Student: The target is a MIP18 family-like domain-containing protein from Bacteroidota: MTFDENDKNYDFQRRAEMVLYEVMDPELMVNIIDLGLVYDIDFPAEDKVHVLMTLTSPFCPMGDAIKMGVTNALEKEFPEIEVEIELTFEPAWNYDFVSPEGMMELQNR

The starting binder is a nanobody: QLQLVESGGGLVQPGGSLRLSCEASGFTLSLYVVGWYRQAPGKQRELVAFITPVGRTQYADSVKGRFTISRDNAKNTVYLQMNSLRPEDTAIYYCAAFRFVGGEYEDYWGKGTPVTVSS

Predicted structure:
């Protein structure tokens, strides 16, 4: 996931990414950034954040738990923000999206 | 055989408290992510709290500070302590357990316990 440095929201996008490192997939016990679940973070308004993300499978029952974690982390960092989460499977998640750090954590399971 | 059974629901006045229990039979609940869900009439089921096998917890904003999820492994049971109840907490409350085993997700759901918060 790469942000445009010339975007007016670049600093907000970097802050949002940093807090999402604390959001864990509750079953895999790896954060959602290192798992490659987050495709994009945008601020369509100063009081709104939009997260484009996926799950490891469309059949993953942890979707609600992960969305709760994302919402809670962003609301803590950005008080009064409206959090919108868009799930997509285009592209579908695969293991190539996992960072080297994420792969280490999966191997230690 | 393999089941989750919720209990502790009922009728309570606003500001009151209830403690819901979710007891597992036939499997070890401490190995699962356990969530409490609720569904009010005409609304979608929503997750209100969950607890992981290592004891991490998360709550929906609507219940933070009022609800507490906890686990008693000796009793194979997860609890939801509900304080400062409001009419909008009225729903059927479901317990669910989730685990990834052998390349597939396992999930178990209880039949639900009704909670009514009314004068």
């Amino acid at each position: 996931m790469t942000f445009d440095e010339n975007d007016k929201n670049y600093d907000f996008q970097r802050r949002a990414e940093m807090v999402l490192y604390e959001v864990m997939d509750p079953e895999l016990m790896v954060n959602i950034i290192d798992l490659g679940l987050v495709y994009d973070i945008d601020f369509p308004a100063e009081d709104k954040v939009h997260v484009l993300m996926t799950l490891t499978s469309p059949f993953c029952p942890m979707g609600d738990a992960i969305k709760m974690g994302v919402t809670n982390a962003l609301e803590k960092e950005f008080p009064e923000i409206e959090v919108e989460i868009e799930l997509t499977f285009e592209p579908a998640w695969n293991y190539d999206f996992v960072s080297p750090e994420g792969m280490m954590e999966l191997q230690n399971r | 055989q393999l089941q989750l059974v919720e209990s502790g629901g009922g009728l309570v006045q606003p500001g009151g408290s209830l403690r819901l229990s979710c007891e597992a039979s036939g499997f070890t609940l401490s190995l699962y992510v356990v969530g409490w869900y609720r569904q009010a009439p005409g609304k979608q089921r929503e997750l209100v709290a969950f607890i992981t096998p290592v004891g991490r917890t998360q709550y929906a904003d609507s219940v933070k500070g009022r609800f507490t999820i906890s686990r008693d492994n000796a009793k194979n049971t997860v609890y939801l302590q509900m304080n400062s109840l409001r009419p909008e907490d009225t729903a059927i409350y479901y317990c669910a357990a989730f685990r990834f085993v052998g390349g597939e997700y396992e999930d178990y759901w209880g039949k639900g316990t009704p909670v009514t918060v009314s004068s």

Where do they meet?

Tutor: The structures and binding effects here all come from computation rather than measurement. Numbering is sequential along each chain, not an antibody scheme.

Binder residues L47, F50 and Q58 cover a helical patch around target A65 and M68, while binder Q58, K64 and the Y59 backbone hydrogen-bond to target N72. Binder V33 and T52 meet P26 in a target loop. In CDR3, F98 and Y105 lie against target P61, and F100 against target E27. Each mutant is compared with the template, the best design so far, and every substitution is in the binder.

Student: Tell me whether F100N affects binding.

Tutor: It doesn't appear to in the predictions. Asparagine still touches target E27, though the backbone hydrogen bond to it goes, as does binder V33's contact with target M62. The ring seems dispensable, but the template stays.

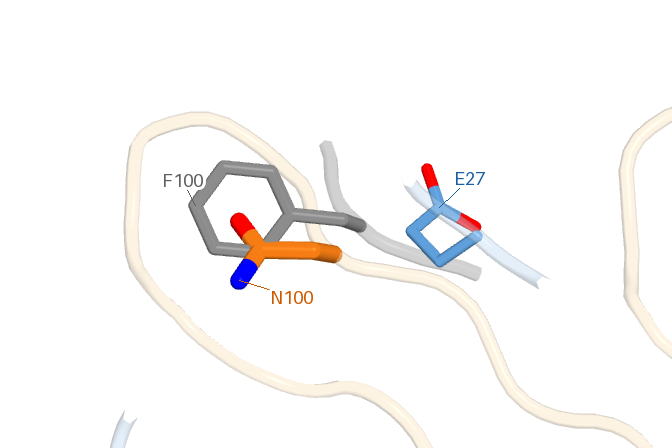
F100N beside target E27, with the old side chain gray, the new one orange and the target blue. In every panel, a dashed line is a polar contact in that particular model; the text goes by what most predictions agree on, which may be fewer bonds.

Student: Is the V33M mutant a stronger or weaker binder than the template?

Tutor: Far weaker, by prediction. This CDR1 valine sits against target P26 and M62, and with methionine no reliable pose emerges. The longer chain may not fit.

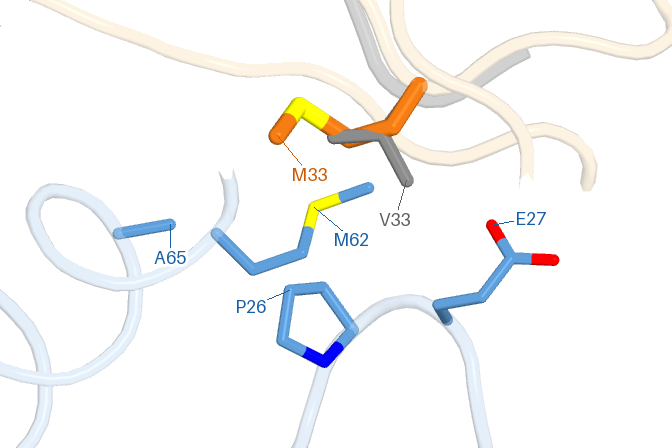
V33M with target P26, E27, M62 and A65.

Student: Does T52S do anything to binding at all?

Tutor: Yes, it is predicted to weaken it. Threonine, in CDR2, rests on target P26. Serine lacks its methyl group, but this mutant cannot be placed confidently, so the cause is unclear.

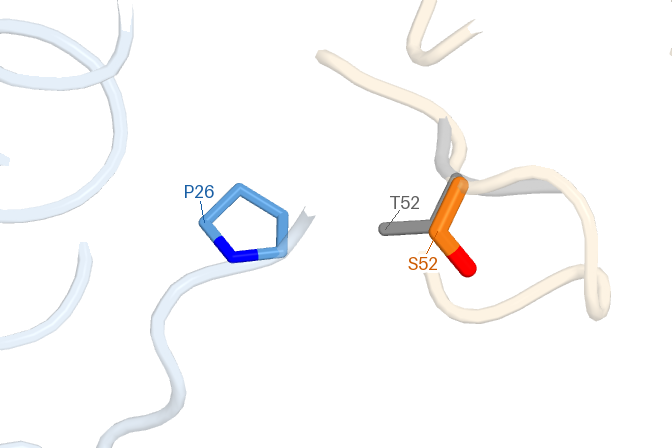
T52S beside target P26.

Student: What is the expected outcome of F100S?

Tutor: Probably improved binding, and this becomes the template. Serine still touches target E27 without the backbone hydrogen bond, and binder Y105 gains contact with target F59. A smaller residue may let CDR3 settle differently.

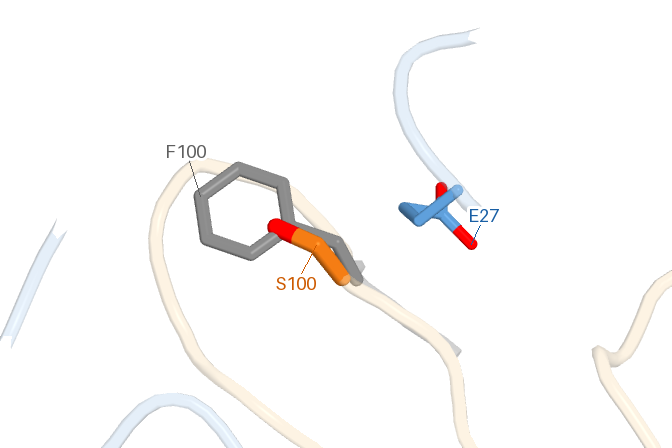
F100S beside target E27.

Student: Tell me whether S100K affects binding.

Tutor: It seems to: predicted binding weakens greatly. Lysine touches target E27, as serine does, but forms no salt bridge despite the opposite charge. Elsewhere, binder Q58 loses target M68 and binder K64 loses its hydrogen bond to target N72, suggesting a wider shift.

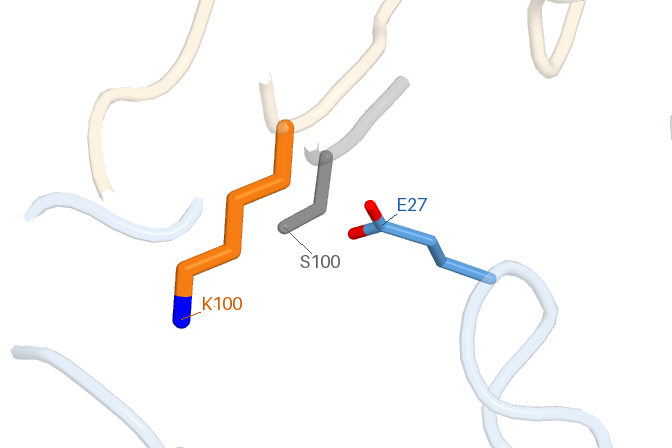
S100K beside target E27.

Student: With S100 in place, is the T52S mutant stronger or weaker?

Tutor: Neither, it is computed to be about on par, so threonine stays. Serine only grazes target P26, while binder V33 gains target E27 and binder Y105 gains target S57, perhaps in compensation.

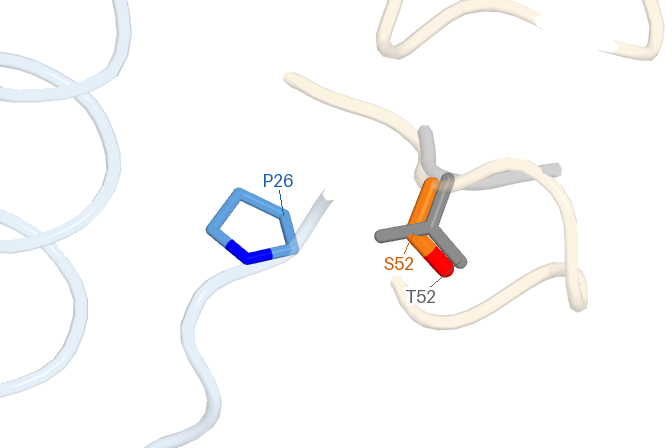
T52S beside target P26.

Student: Does S100R do anything to binding?

Tutor: Yes, it weakens modelled binding. Arginine keeps the contact with target E27, but binder K64 again loses its bond to target N72. Long, positive side chains seem ill suited here.

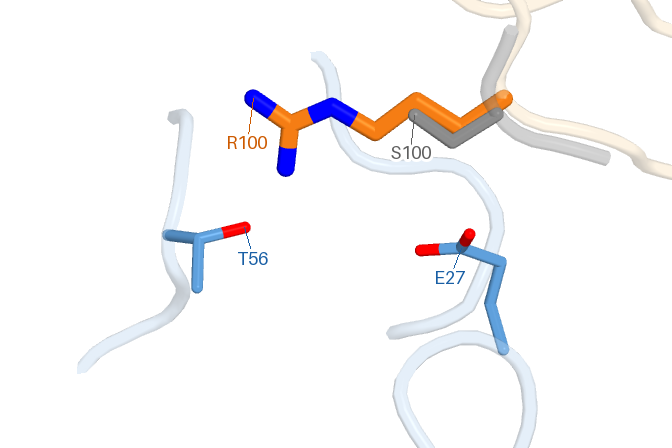
S100R with target E27 and T56.

Student: What should we expect from R56Y?

Tutor: Improved binding is predicted, and the template takes it. Arginine, in CDR2, touches target M29; tyrosine reaches both M24 and M29. Aromatic rings pair well with methionine, which may explain the gain. Binder S100 also adds a hydrogen bond to target E27, and binder Y105 a contact with target S57.

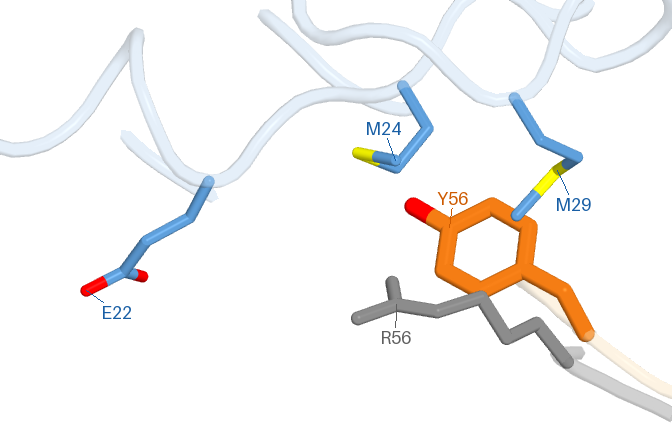
R56Y with target E22, M24 and M29.

Student: Tell me whether T52S affects binding alongside Y56.

Tutor: It seems to: predicted binding improves, and serine is carried forward. It keeps target P26 and gives up M29, while binder Y56 gains target P26 and a hydrogen bond to the target M24 backbone. Target E27 gains binder V33 but loses binder S100. Removing the methyl may let the tyrosine settle closer, which would explain why the substitution helps only now.

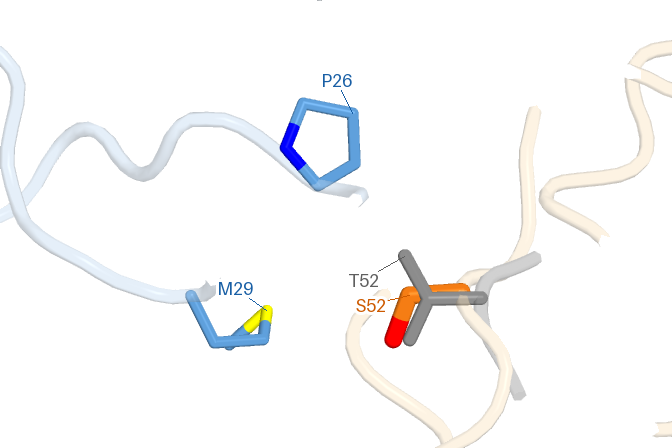
T52S with target P26 and M29.

Student: Is the S52D mutant stronger or weaker than this template?

Tutor: Much weaker, as modelled. Aspartate still touches target P26, but binder Y56 loses target P26 and M29, and target E27 trades binder V33 for S100. A charge is probably costly beside this nonpolar patch.

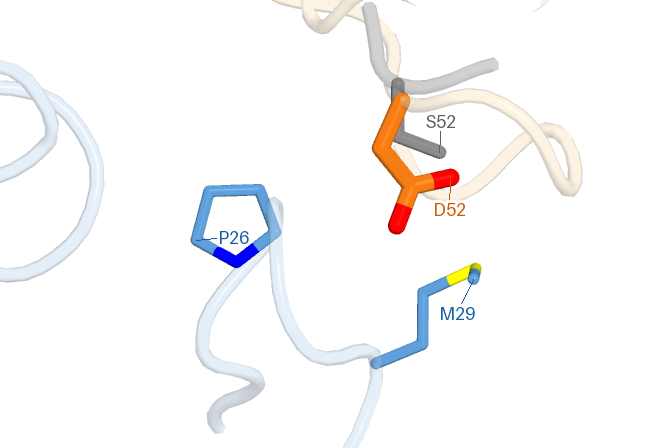
S52D with target P26 and M29.

Student: Does Q58Y change binding at all?

Tutor: Yes, it sharply weakens predicted binding. This CDR2 glutamine fits against target M68 and G69 and hydrogen-bonds to N72. Tyrosine yields no trustworthy pose; its rigid ring may crowd the helix and forfeit that bond.

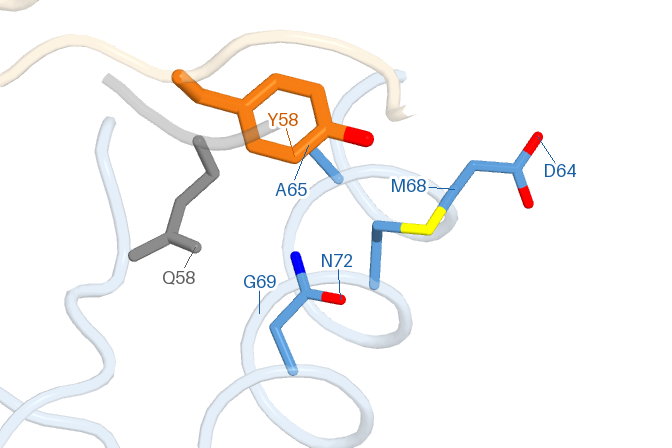
Q58Y with target D64, A65, M68, G69 and N72.

Student: What is the expected outcome of S52F?

Tutor: Probably greatly diminished binding. Serine tucks against target P26, where a phenyl ring plausibly lacks room, though there is no dependable pose to confirm it.

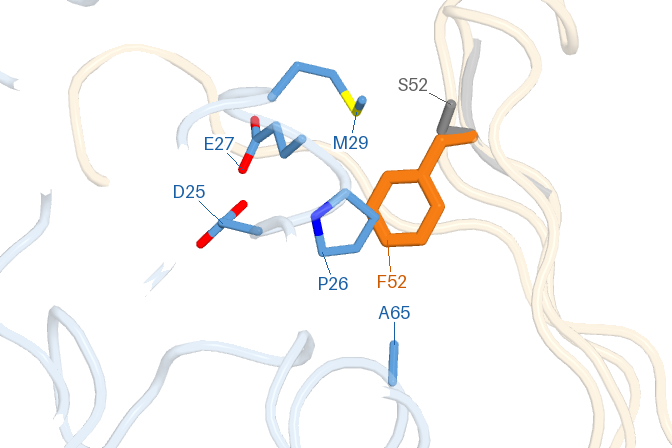
S52F laid onto the template's pose, with target D25, P26, E27, M29 and A65.

Student: Tell me whether Y56W affects binding.

Tutor: It seems to: computed binding weakens. Tryptophan still covers target M24, P26 and M29, but the hydrogen bond to the M24 backbone disappears, and binder Q58 loses target G69. Tyrosine apparently offers more than an aromatic surface.

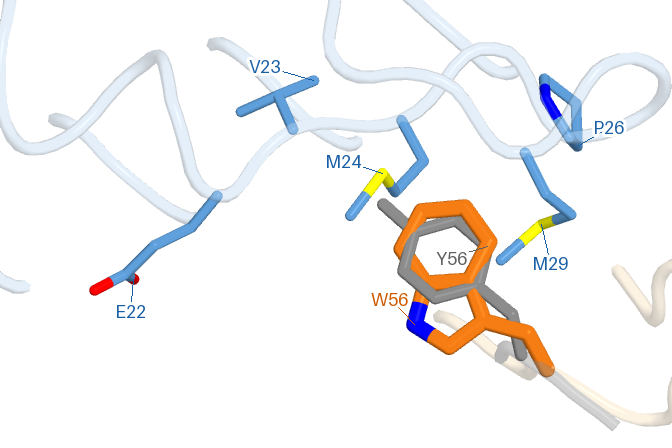
Y56W with target E22, V23, M24, P26 and M29.

Student: Is the Y105A mutant stronger or weaker?

Tutor: Neither, it is predicted to be about level, so tyrosine stays. Alanine keeps target P61 but drops target S57, F59 and C60 and the hydrogen bond to target T56. Binder S100 gains a hydrogen bond to target E27, yet the contacts don't really explain why so much loss is tolerated.

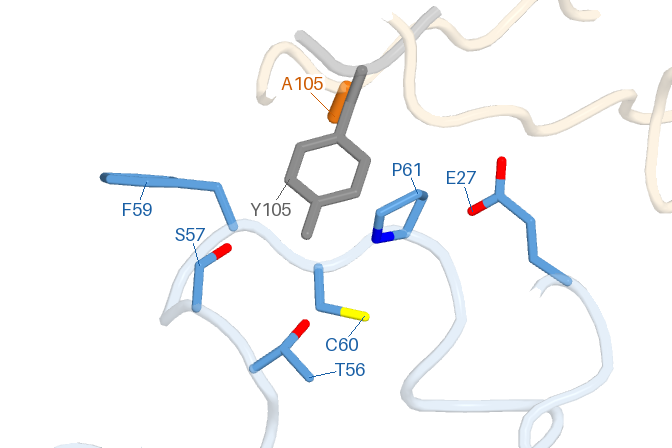
Y105A with target E27, T56, S57, F59, C60 and P61.

Student: Does F98W do anything to binding?

Tutor: Yes, it is predicted to strengthen it, and it joins the template. Phenylalanine touches target P61 and M62, whereas tryptophan spans target F59 and P61. Binder D107 also reaches target F59, binder Y105 swaps target C60 and P61 for M62, and binder V33 loses target M62. The broader ring may cover this loop better.

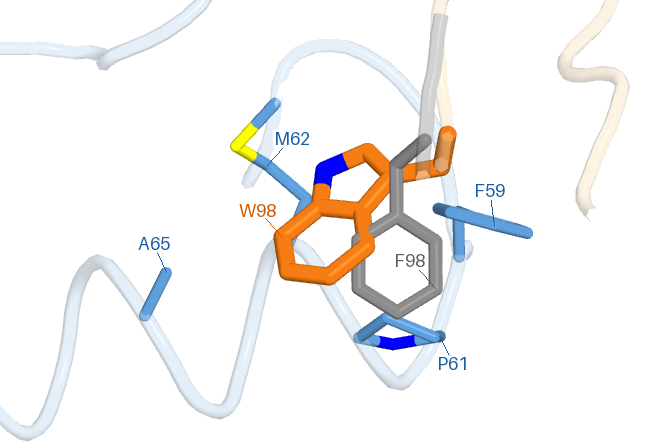
F98W with target F59, P61, M62 and A65.

Student: What is expected of P53Q?

Tutor: Probably unchanged binding, so the template stands. This CDR2 proline only brushes target P26, and glutamine only brushes P26 and E27, so neither seems to contribute much.

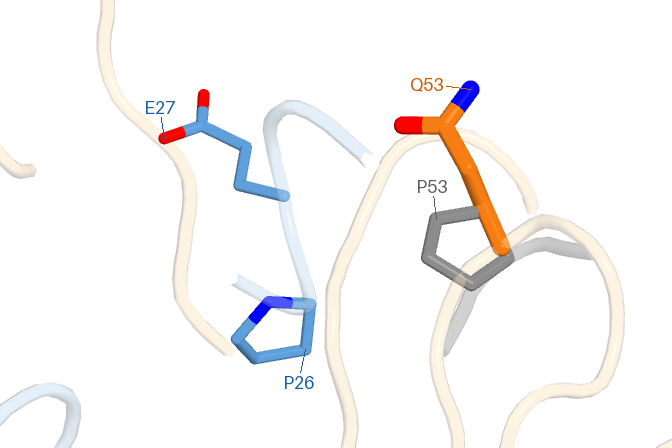
P53Q with target P26 and E27.

Student: Tell me whether S100N affects binding.

Tutor: It doesn't appear to, as modelled, and serine stays. In this template serine has a backbone hydrogen bond to target E27, which asparagine scarcely reaches. That bond seems to matter little.

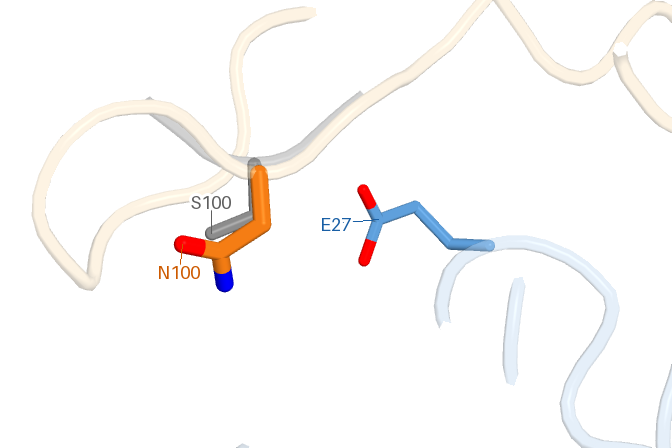
S100N beside target E27.

Student: Is the W98G mutant stronger or weaker?

Tutor: Weaker, by prediction. Tryptophan's packing against target F59 and P61 gives way to glancing contact with P61 and M62. Binder V33 regains target M62, but binder Y56 loses its bond to target M24, binder Q58 loses target G69, and binder D107 loses target F59. Glycine probably leaves a gap and loosens CDR3.

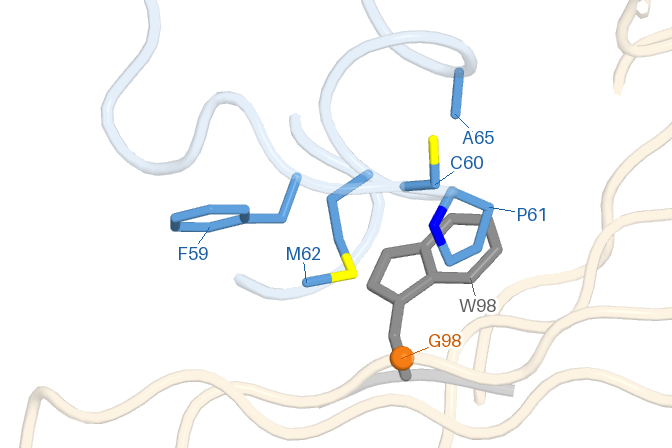
W98G with target F59, C60, P61, M62 and A65.

Student: Which design is best overall?

Tutor: The one carrying T52S, R56Y, F98W and F100S. It is predicted to bind far better than the start, with a confidently modelled interface. Its sequence is: QLQLVESGGGLVQPGGSLRLSCEASGFTLSLYVVGWYRQAPGKQRELVAFISPVGYTQYADSVKGRFTISRDNAKNTVYLQMNSLRPEDTAIYYCAAWRSVGGEYEDYWGKGTPVTVSS

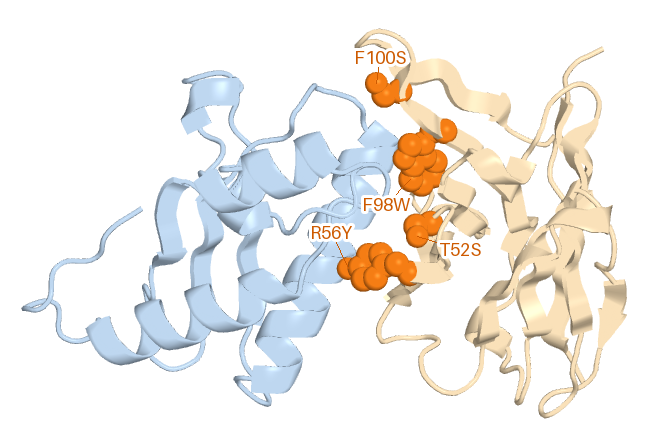
The final complex, with the target pale blue, the binder pale orange and side chains that differ from the start as orange spheres.

Student: So what does this target want from a binder?

Tutor: The predictions favor an aromatic residue on each of two target loops. Tyrosine at binder position 56 covers target M24, P26 and M29 and bonds to the backbone, while tryptophan at binder position 98 covers target F59 and P61. Once that tyrosine is present, they prefer a small, neutral serine at binder position 52.

They also favor keeping binder V33 against target P26, and binder Q58 against the helix, bonded to target N72. Binder L47 and F50 supply nonpolar contact with that helix, though no mutant tests them. Binder position 100 suits a small polar residue, and positions 53 and 105 tolerate the substitutions tried.

On the binder, the predictions argue against bulk or negative charge at 52, methionine at 33, tyrosine at 58, tryptophan at 56, glycine at 98, and long positive side chains at 100, even with target E27 next door.